# Designing a nanobody against a Balneolaceae response regulator

The target is a response regulator from Balneolaceae, possibly a single domain of it.

Target sequence: MSAQAKKILLVEDEEMTARLIIYRLKSLGYEAFHSKDGVNGLKKIRELQPDLVVLDVMLPGKSGFEILQELQEDDFIDERSIKVIMLSNKKRVEDVSRGFNLGAMEYVPKPFKMDEFLLRLNRVLNQ

Starting nanobody, numbered sequentially like the target: EVQLVESGGGLVQAGGSLRLSCVASGITVEDNFLAWYRQPPGNERDWVATIGGDFLEYADSVKGRFTVSRDNAKNTLYLQMNSLEPEDTATYYCWDWDDQIWGQGTLVTVSS

Predicted complex (target, then binder):
Amino acid sequence: MSAQAKKILLVEDEEMTARLIIYRLKSLGYEAFHSKDGVNGLKKIRELQPDLVVLDVMLPGKSGFEILQELQEDDFIDERSIKVIMLSNKKRVEDVSRGFNLGAMEYVPKPFKMDEFLLRLNRVLNQ
Amino acid sequence: EVQLVESGGGLVQAGGSLRLSCVASGITVEDNFLAWYRQPPGNERDWVATIGGDFLEYADSVKGRFTVSRDNAKNTLYLQMNSLEPEDTATYYCWDWDDQIWGQGTLVTVSS
């Protein structure tokens, strides 16, 4: 098995939620990175090319949907096999469907239990 | 069925100390991310500190004066407050991040 840690980027503007997710990801051995807004988040996705992105929908600058739409337009996600989990308080069927149509592999509603979130993240990474 | 019950508030002179307790039921303090917040009279709730596993962080305004700890056997979260100032006057709340549950609060008044 590879000794290389998986790289996970979290794009989340709520400070405490972000700190707690990053803490748990690092404690599980992941290389974890964080952006507070959609513009910097998009830039980091392109620069870092993480193995997985946890992407909030409601962000300052660009929304999570706008980020995914831009990345889908040039096949960035598919060409690099980057995995995407949406993290959002938007729970309507339309919003969830939109996330999956834009390439998300999982959609986690807020509020969430940390252990349940981590189980879903692990499942996505091992596909 | 998660409940958080704060206690230990009261009147104290500036420079004094108090220890607040938050007794939890329905969760374990060992397994959850728990926080202290405070609400000064007429103001919004302000974050004070968060603890969970090895995670422990404090707001700048309380670093060096306040200490958070847990007693897993009593399922209790503590806030030790030293070198209290009148600006520390507030209702102090325990918060369970995982379940999004607040306690009822305990009032701390620091007099000159």
């Amino acid at each position: 098995m590879s000794a290389q840690a998986k790289k996970i980027l979290l794009v989340e503007d709520e400070e405490m939620t972000a700190r707690l997710i990053i803490y748990r990801l690092k404690s599980l051995g992941y290389e974890a990175f964080h952006s507070k807004d959609g513009v910097n988040g998009l830039k980091k996705i392109r620069e870092l090319q993480p193995d997985l992105v946890v992407l909030d929908v409601m962000l300052p600058g660009k929304s999570g949907f706008e980020i995914l739409q831009e990345l889908q337009e040039d096949d960035f996600i598919d060409e690099r096999s980057i995995k995407v989990i949406m993290l959002s308080n938007k729970k309507r069927v339309e919003d969830v469907s939109r996330g999956f149509n834009l390439g998300a592999m999982e959609y986690v509603p807020k509020p969430f239990k940390m252990d349940e979130f981590l189980l879903r993240l692990n499942r996505v990474l091992n596909q | 069925e998660v409940q958080l019950v704060e206690s230990g508030g009261g009147l104290v002179q500036a420079g004094g100390s108090l220890r607040l307790s938050c007794v939890a039921s329905g969760i374990t303090v060992e397994d959850n991310f728990l926080a202290w917040y405070r609400q000064p009279p007429g103001n919004e709730r302000d974050w004070v500190a968060t603890i969970g596993g090895d995670f422990l962080e404090y707001a700048d305004s309380v670093k060096g004066r306040f200490t958070v700890s847990r007693d897993n056997a009593k399922n209790t979260l503590y806030l030790q407050m030293n070198s209290l100032e009148p600006e520390d006057t507030a209702t102090y709340y325990c918060w369970d991040w995982d379940d999004q549950i607040w306690g009822q609060g305990t009032l701390v008044t620091v007099s000159s």

All structures and changes in binding described here are predictions, not measurements.

## Phe33Met/Gly52Ser/Asp54Glu

How does the nanobody fare with these replacements in CDR1 and CDR2?

Prediction: The mutant ranks far worse than the parent sequence, here the starting design. Originally, Phe33 rests against the target's Leu20, Tyr23 and Arg24, while Gly52 grazes Tyr23 and Asp54 makes a backbone hydrogen bond to it. The mutant cannot be placed reliably on the target. Losing the ring or crowding Tyr23 could each contribute.

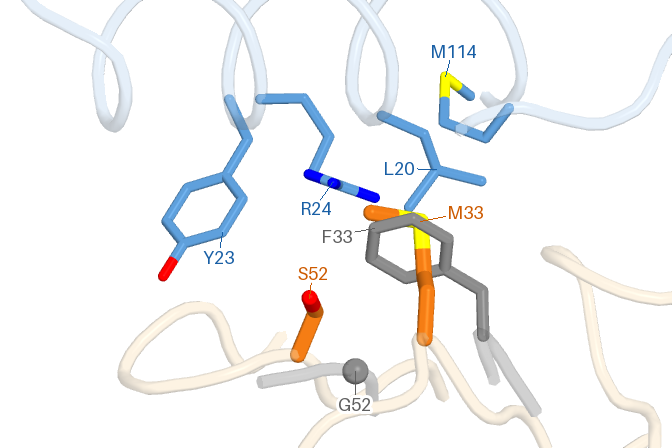
Phe33Met and Gly52Ser near target Leu20, Tyr23 and Arg24, with old side chains in gray, new ones in orange and target residues in blue. These views use one predicted model apiece and draw its polar contacts as dashes; only those that persist from model to model count as bonds in the text.

## Phe33Met/Phe55Pro/Asp98Val

What happens when Phe33Met comes with replacements in CDR2 and CDR3?

Prediction: Predicted binding is greatly reduced, and the binding geometry becomes uncertain. The binder gives up both Phe33 and Phe55, rings that share the target's Leu20 and Tyr23, with Phe55 also reaching Arg19. Asp98 only skims target residues 112 to 114. Lost aromatic packing is a plausible cause, though proline may also distort CDR2.

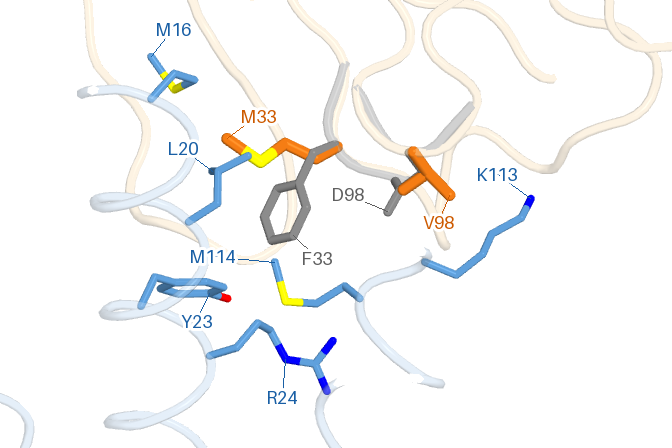
Phe33Met and Asp98Val, laid onto the parent's pose, near target Leu20, Tyr23, Arg24 and Lys113.

## Glu57Arg

What does reversing this charge in CDR2 do?

Prediction: The replacement is predicted to weaken binding severely. Glu57 lies against the target's Arg19 and forms a salt bridge with it, whereas the mutant has no dependable pose. Arginine probably turns that attraction into repulsion between positive charges.

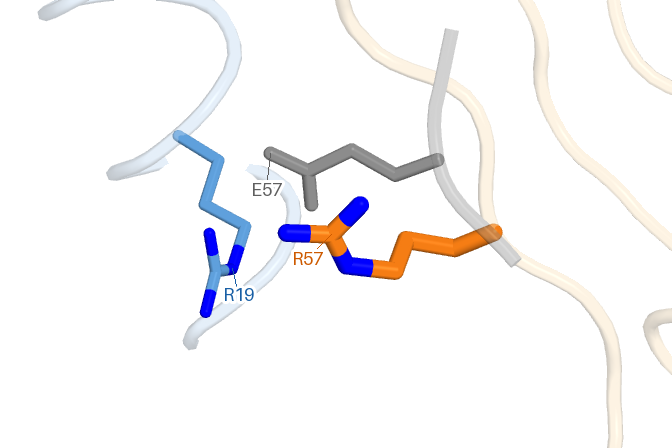
Glu57Arg beside target Arg19.

## Phe33Asn/Gly53Asp/Glu57Met

How do asparagine in CDR1 and two replacements in CDR2 compare with the parent sequence?

Prediction: They rank far worse, with no clear placement on the target. Asparagine lacks the broad hydrophobic face of Phe33, and methionine cannot keep the salt bridge to target Arg19. Aspartate also adds charge where Gly53 just brushes target Tyr23. These effects cannot be separated.

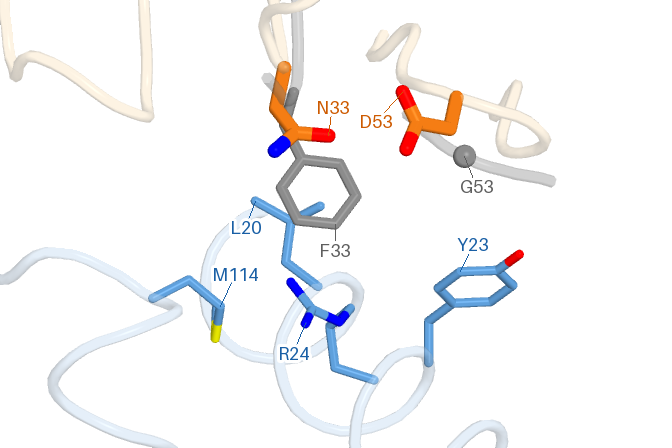
Phe33Asn and Gly53Asp near target Leu20, Tyr23 and Arg24.

## Phe33Tyr/Phe55Tyr/Glu57Asp

What follows from adding a hydroxyl to each ring and shortening the acid?

Prediction: The combination is predicted to improve binding, and it becomes the parent sequence. Tyr33 stays on the target's Leu20 and trades its packing with Tyr23 and Arg24 for a hydrogen bond to Arg24. Tyr55 still covers Leu20 and Tyr23 but leaves Arg19, to which Asp57 keeps the salt bridge.

Elsewhere, the binder's Trp47 gains packing on target Glu15 and Arg19. On the other hand, Asp54 loses its backbone hydrogen bond, and the binder's Lys63 comes near the like-charged Arg19. Keeping the rings and the negative charge while adding a polar contact may explain the gain, but this mutant alone cannot apportion it.

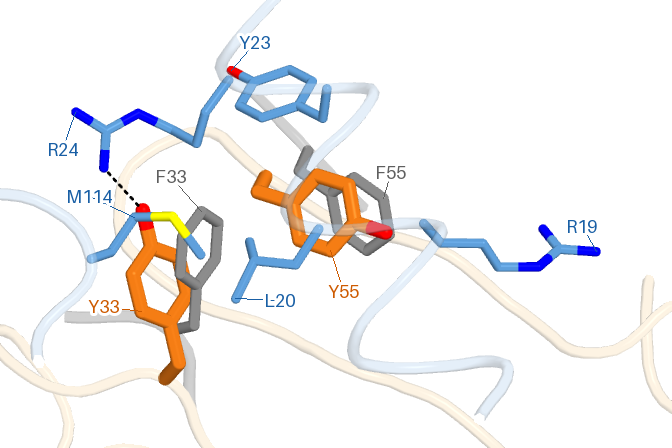
Phe33Tyr and Phe55Tyr with target Arg19, Leu20, Tyr23 and Arg24.

## Asp99Leu/Gln100Asp

What is the effect of moving an acid one position along CDR3?

Prediction: Predicted binding is improved, and both replacements join the parent sequence. Asp99 had a salt bridge with the target's Lys113, whereas Leu99 only glances off Pro111. Asp100 sits against Pro111, as glutamine did. These contacts do not explain the gain, since a salt bridge disappears with nothing obvious in return.

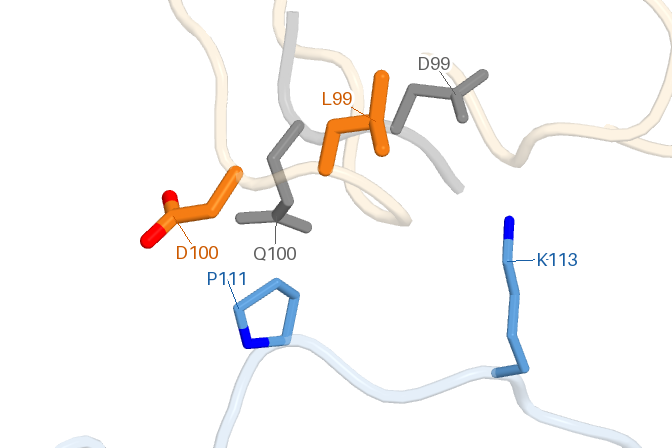
Asp99Leu and Gln100Asp near target Pro111 and Lys113.

## Tyr55Thr

How does a small polar side chain serve at this CDR2 position?

Prediction: Threonine is predicted to impair binding greatly. Tyr55 lies across the target's Leu20 and Tyr23, and without it no trustworthy pose emerges. Threonine is probably too short to cover this hydrophobic patch, which both phenylalanine and tyrosine reach.

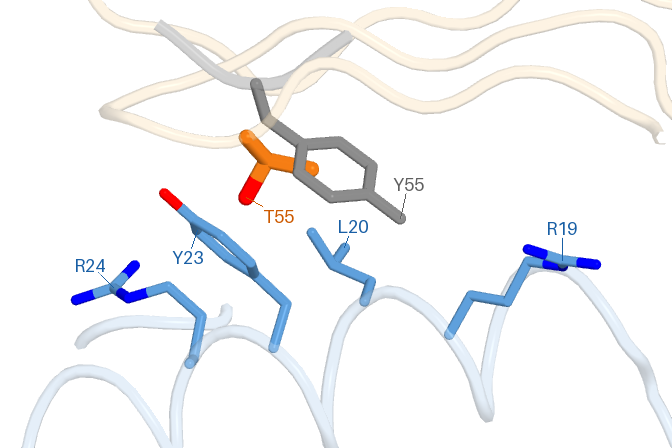
Tyr55Thr near target Arg19, Leu20 and Tyr23.

## Asp57Glu

Does the length of this CDR2 acid matter?

Prediction: The glutamate mutant ranks worse, so aspartate stays. Both form the salt bridge with the target's Arg19. Glutamate also packs against that arginine, and the binder's Tyr37 gains contact with target Met16, so lost contacts do not account for the result. The shorter acid may hold the charge in place with less flexibility to surrender.

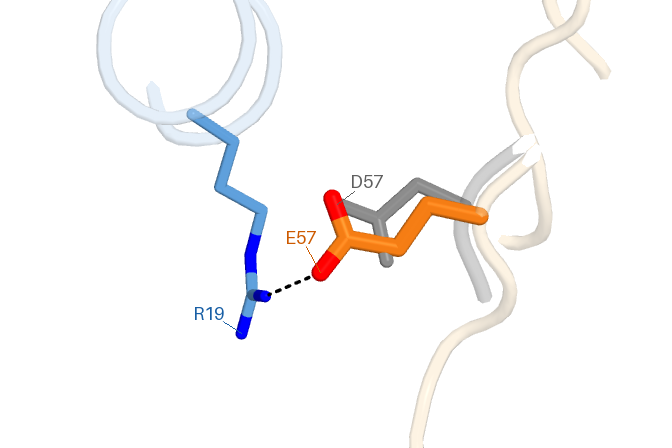
Asp57Glu beside target Arg19.

## Leu99Met/Asp100Val

What do methionine and valine do in CDR3?

Prediction: Together they are predicted to weaken binding sharply. Met99 makes no lasting contact with the target, where leucine lightly touched Pro111. Val100 retains the packing on Pro111 but has no charge. With so little change in contacts, the size of the loss is unexplained, though removal of the acid is one candidate.

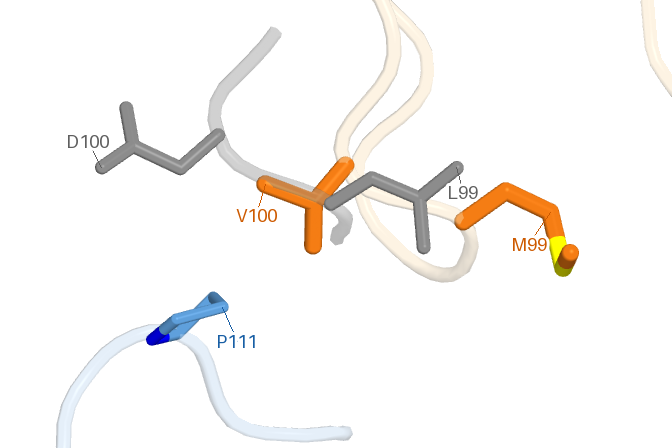
Leu99Met and Asp100Val near target Pro111.

## Leu99Trp

How does a large aromatic side chain fare at the same CDR3 site?

Prediction: Predicted binding is reduced. Leucine's faint contact with the target's Pro111 disappears, and tryptophan finds no stable partner on the target. The extra hydrophobic surface apparently has nothing there to bury itself against.

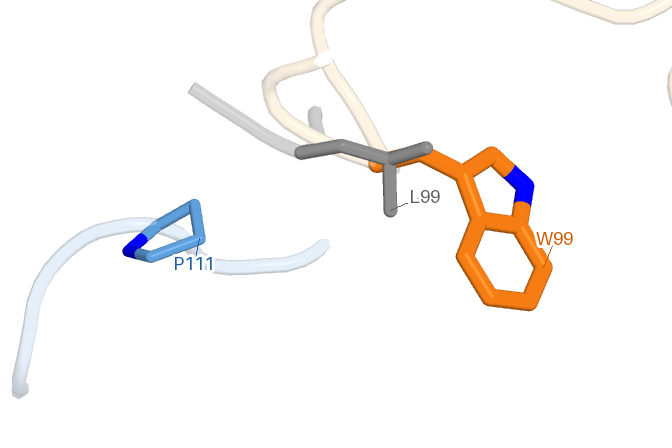
Leu99Trp near target Pro111.

## Asp100Phe

And what about an aromatic ring at the next CDR3 position?

Prediction: This mutant ranks far worse. Phe100 keeps aspartate's packing on the target's Pro111 and adds Phe112, while the binder's Tyr37 picks up target Met16. More contacts therefore need not mean a better design. Both the valine and phenylalanine mutants suggest that this position prefers a polar or acidic side chain, perhaps because the target's positive Lys113 is nearby.

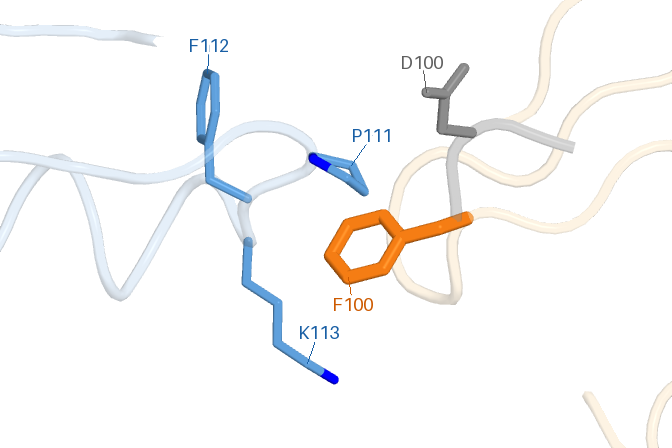
Asp100Phe with target Pro111, Phe112 and Lys113.

## Thr50Glu/Tyr55Glu

What happens with two more acids in CDR2?

Prediction: They are predicted to impair binding heavily, leaving the pose unresolved. In the parent sequence, Thr50 contacts the target's Met16, and Tyr55 covers Leu20 and Tyr23. Although target Arg19 is close, the glutamates would face largely nonpolar surfaces, where burying charge is costly. The loss of the ring might be enough by itself, judging from Tyr55Thr.

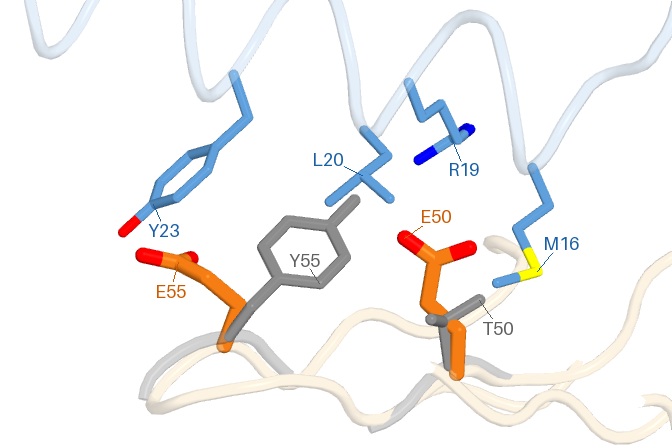
Thr50Glu and Tyr55Glu, laid onto the parent's pose, near target Met16, Arg19, Leu20 and Tyr23.

## Trp95Arg

What comes of exchanging a CDR3 tryptophan for a positive charge?

Prediction: Arginine is predicted to strengthen binding and enters the parent sequence. Trp95 packed against the target's Met16, while Arg95 forms a salt bridge with Glu14. The framework's Tyr37 now packs on Met16, so that residue remains covered. The new charge pair is the likelier source of the gain, because the Tyr37 contact also appears in mutants that rank worse.

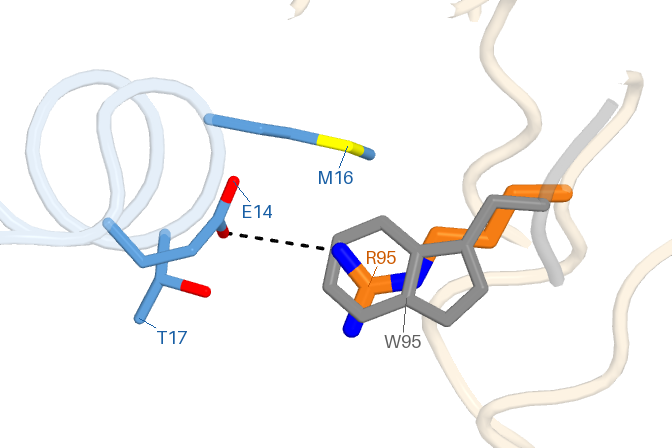
Trp95Arg with target Glu14, Met16 and Thr17.

## Tyr33Ile/Tyr58Gly

How does the binder respond to replacing a tyrosine in each of CDR1 and CDR2?

Prediction: The pair ranks worse than the parent sequence. Ile33 preserves packing on the target's Leu20 but cannot hydrogen bond to Arg24. Position 58 has only marginal contact with target Arg19 as either residue, and the binder's Asp60 gains a salt bridge to that arginine. The lost hydrogen bond may outweigh it, or glycine may loosen the binder's backbone.

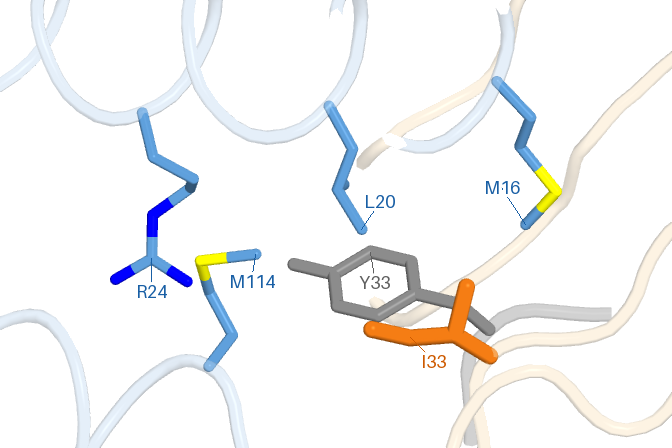
Tyr33Ile near target Leu20 and Arg24.

## Tyr33Phe/Asp57Glu

What if these CDR1 and CDR2 positions return to their starting residues?

Prediction: Predicted binding is greatly reduced. Phe33 still rests on the target's Leu20 but has no hydroxyl for Arg24, while Glu57 maintains the salt bridge to Arg19. Asp57Glu alone caused a smaller loss, which suggests that the Tyr33 hydrogen bond matters too. That comparison is tentative because the parent sequence has since changed.

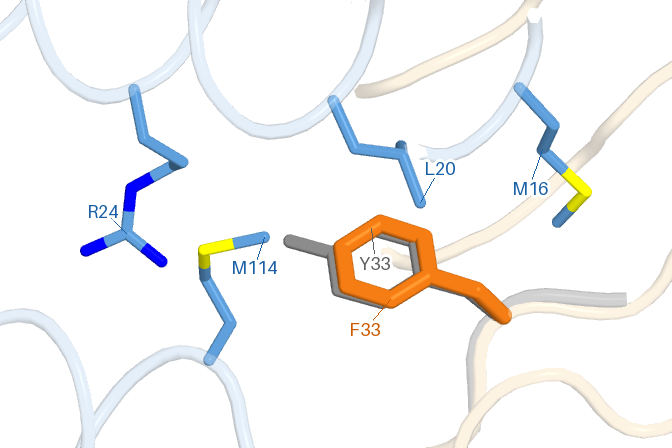
Tyr33Phe near target Leu20 and Arg24.

## Asp98Gly

What does removing this CDR3 side chain do?

Prediction: The replacement is predicted to weaken binding and is not kept. Asp98, marginal in the starting design, by now lies against the target's Lys113 and forms a salt bridge with it. Gly98 loses both interactions and merely skirts Pro111 and Phe112. The missing charge pair is the likely cause, possibly along with a more flexible loop.

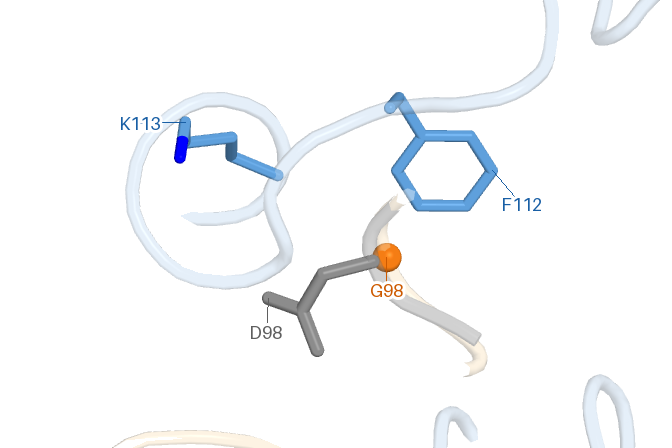
Asp98Gly near target Phe112 and Lys113.

## What the target wants from a binder

The best design carries Phe33Tyr/Phe55Tyr/Glu57Asp/Trp95Arg/Asp99Leu/Gln100Asp. It ranks far better than the starting nanobody, and its interface is modelled with confidence.

Final sequence: EVQLVESGGGLVQAGGSLRLSCVASGITVEDNYLAWYRQPPGNERDWVATIGGDYLDYADSVKGRFTVSRDNAKNTLYLQMNSLEPEDTATYYCRDWDLDIWGQGTLVTVSS

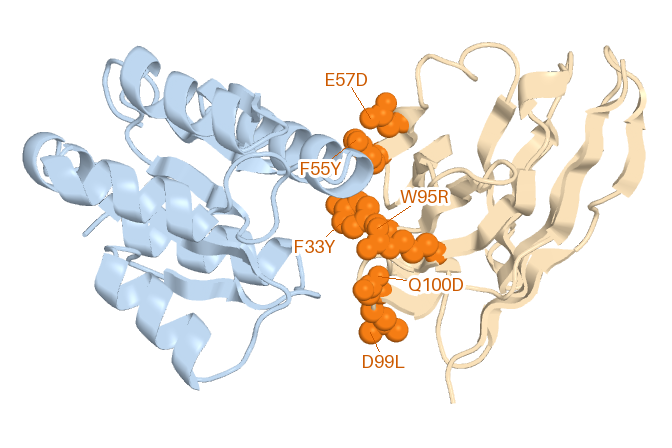
The final complex, with the target in pale blue, the binder in pale orange and side chains that differ from the start as orange spheres.

The predictions favor aromatic cover for the target's hydrophobic helical surface. The binder's Tyr55 lies on Leu20 and Tyr23, and Tyr33 combines packing on Leu20 with a hydrogen bond to Arg24. Its Trp97 spans target Met16, Leu20, Phe112 and Met114 and hydrogen bonds to Thr17, while Ala35, Tyr37, Trp47 and Thr50 surround Met16. Of these last five binder residues, only Thr50 was replaced, so their roles rest mainly on modelled contacts.

Around that core, the predictions favor complementary charges: a short acid at binder position 57 for target Arg19, an acid at 98 for Lys113, and arginine at 95 for Glu14, which also accepts a hydrogen bond from the binder's Tyr37. Beside target Pro111, they favor aspartate at 100, with leucine preferred to tryptophan at 99.

The changes to avoid, by these predictions, are a positive charge at binder position 57, loss of the ring at 55, loss of the tyrosine at 33 or the acid at 98, and hydrophobic side chains at 100, even when they add contacts.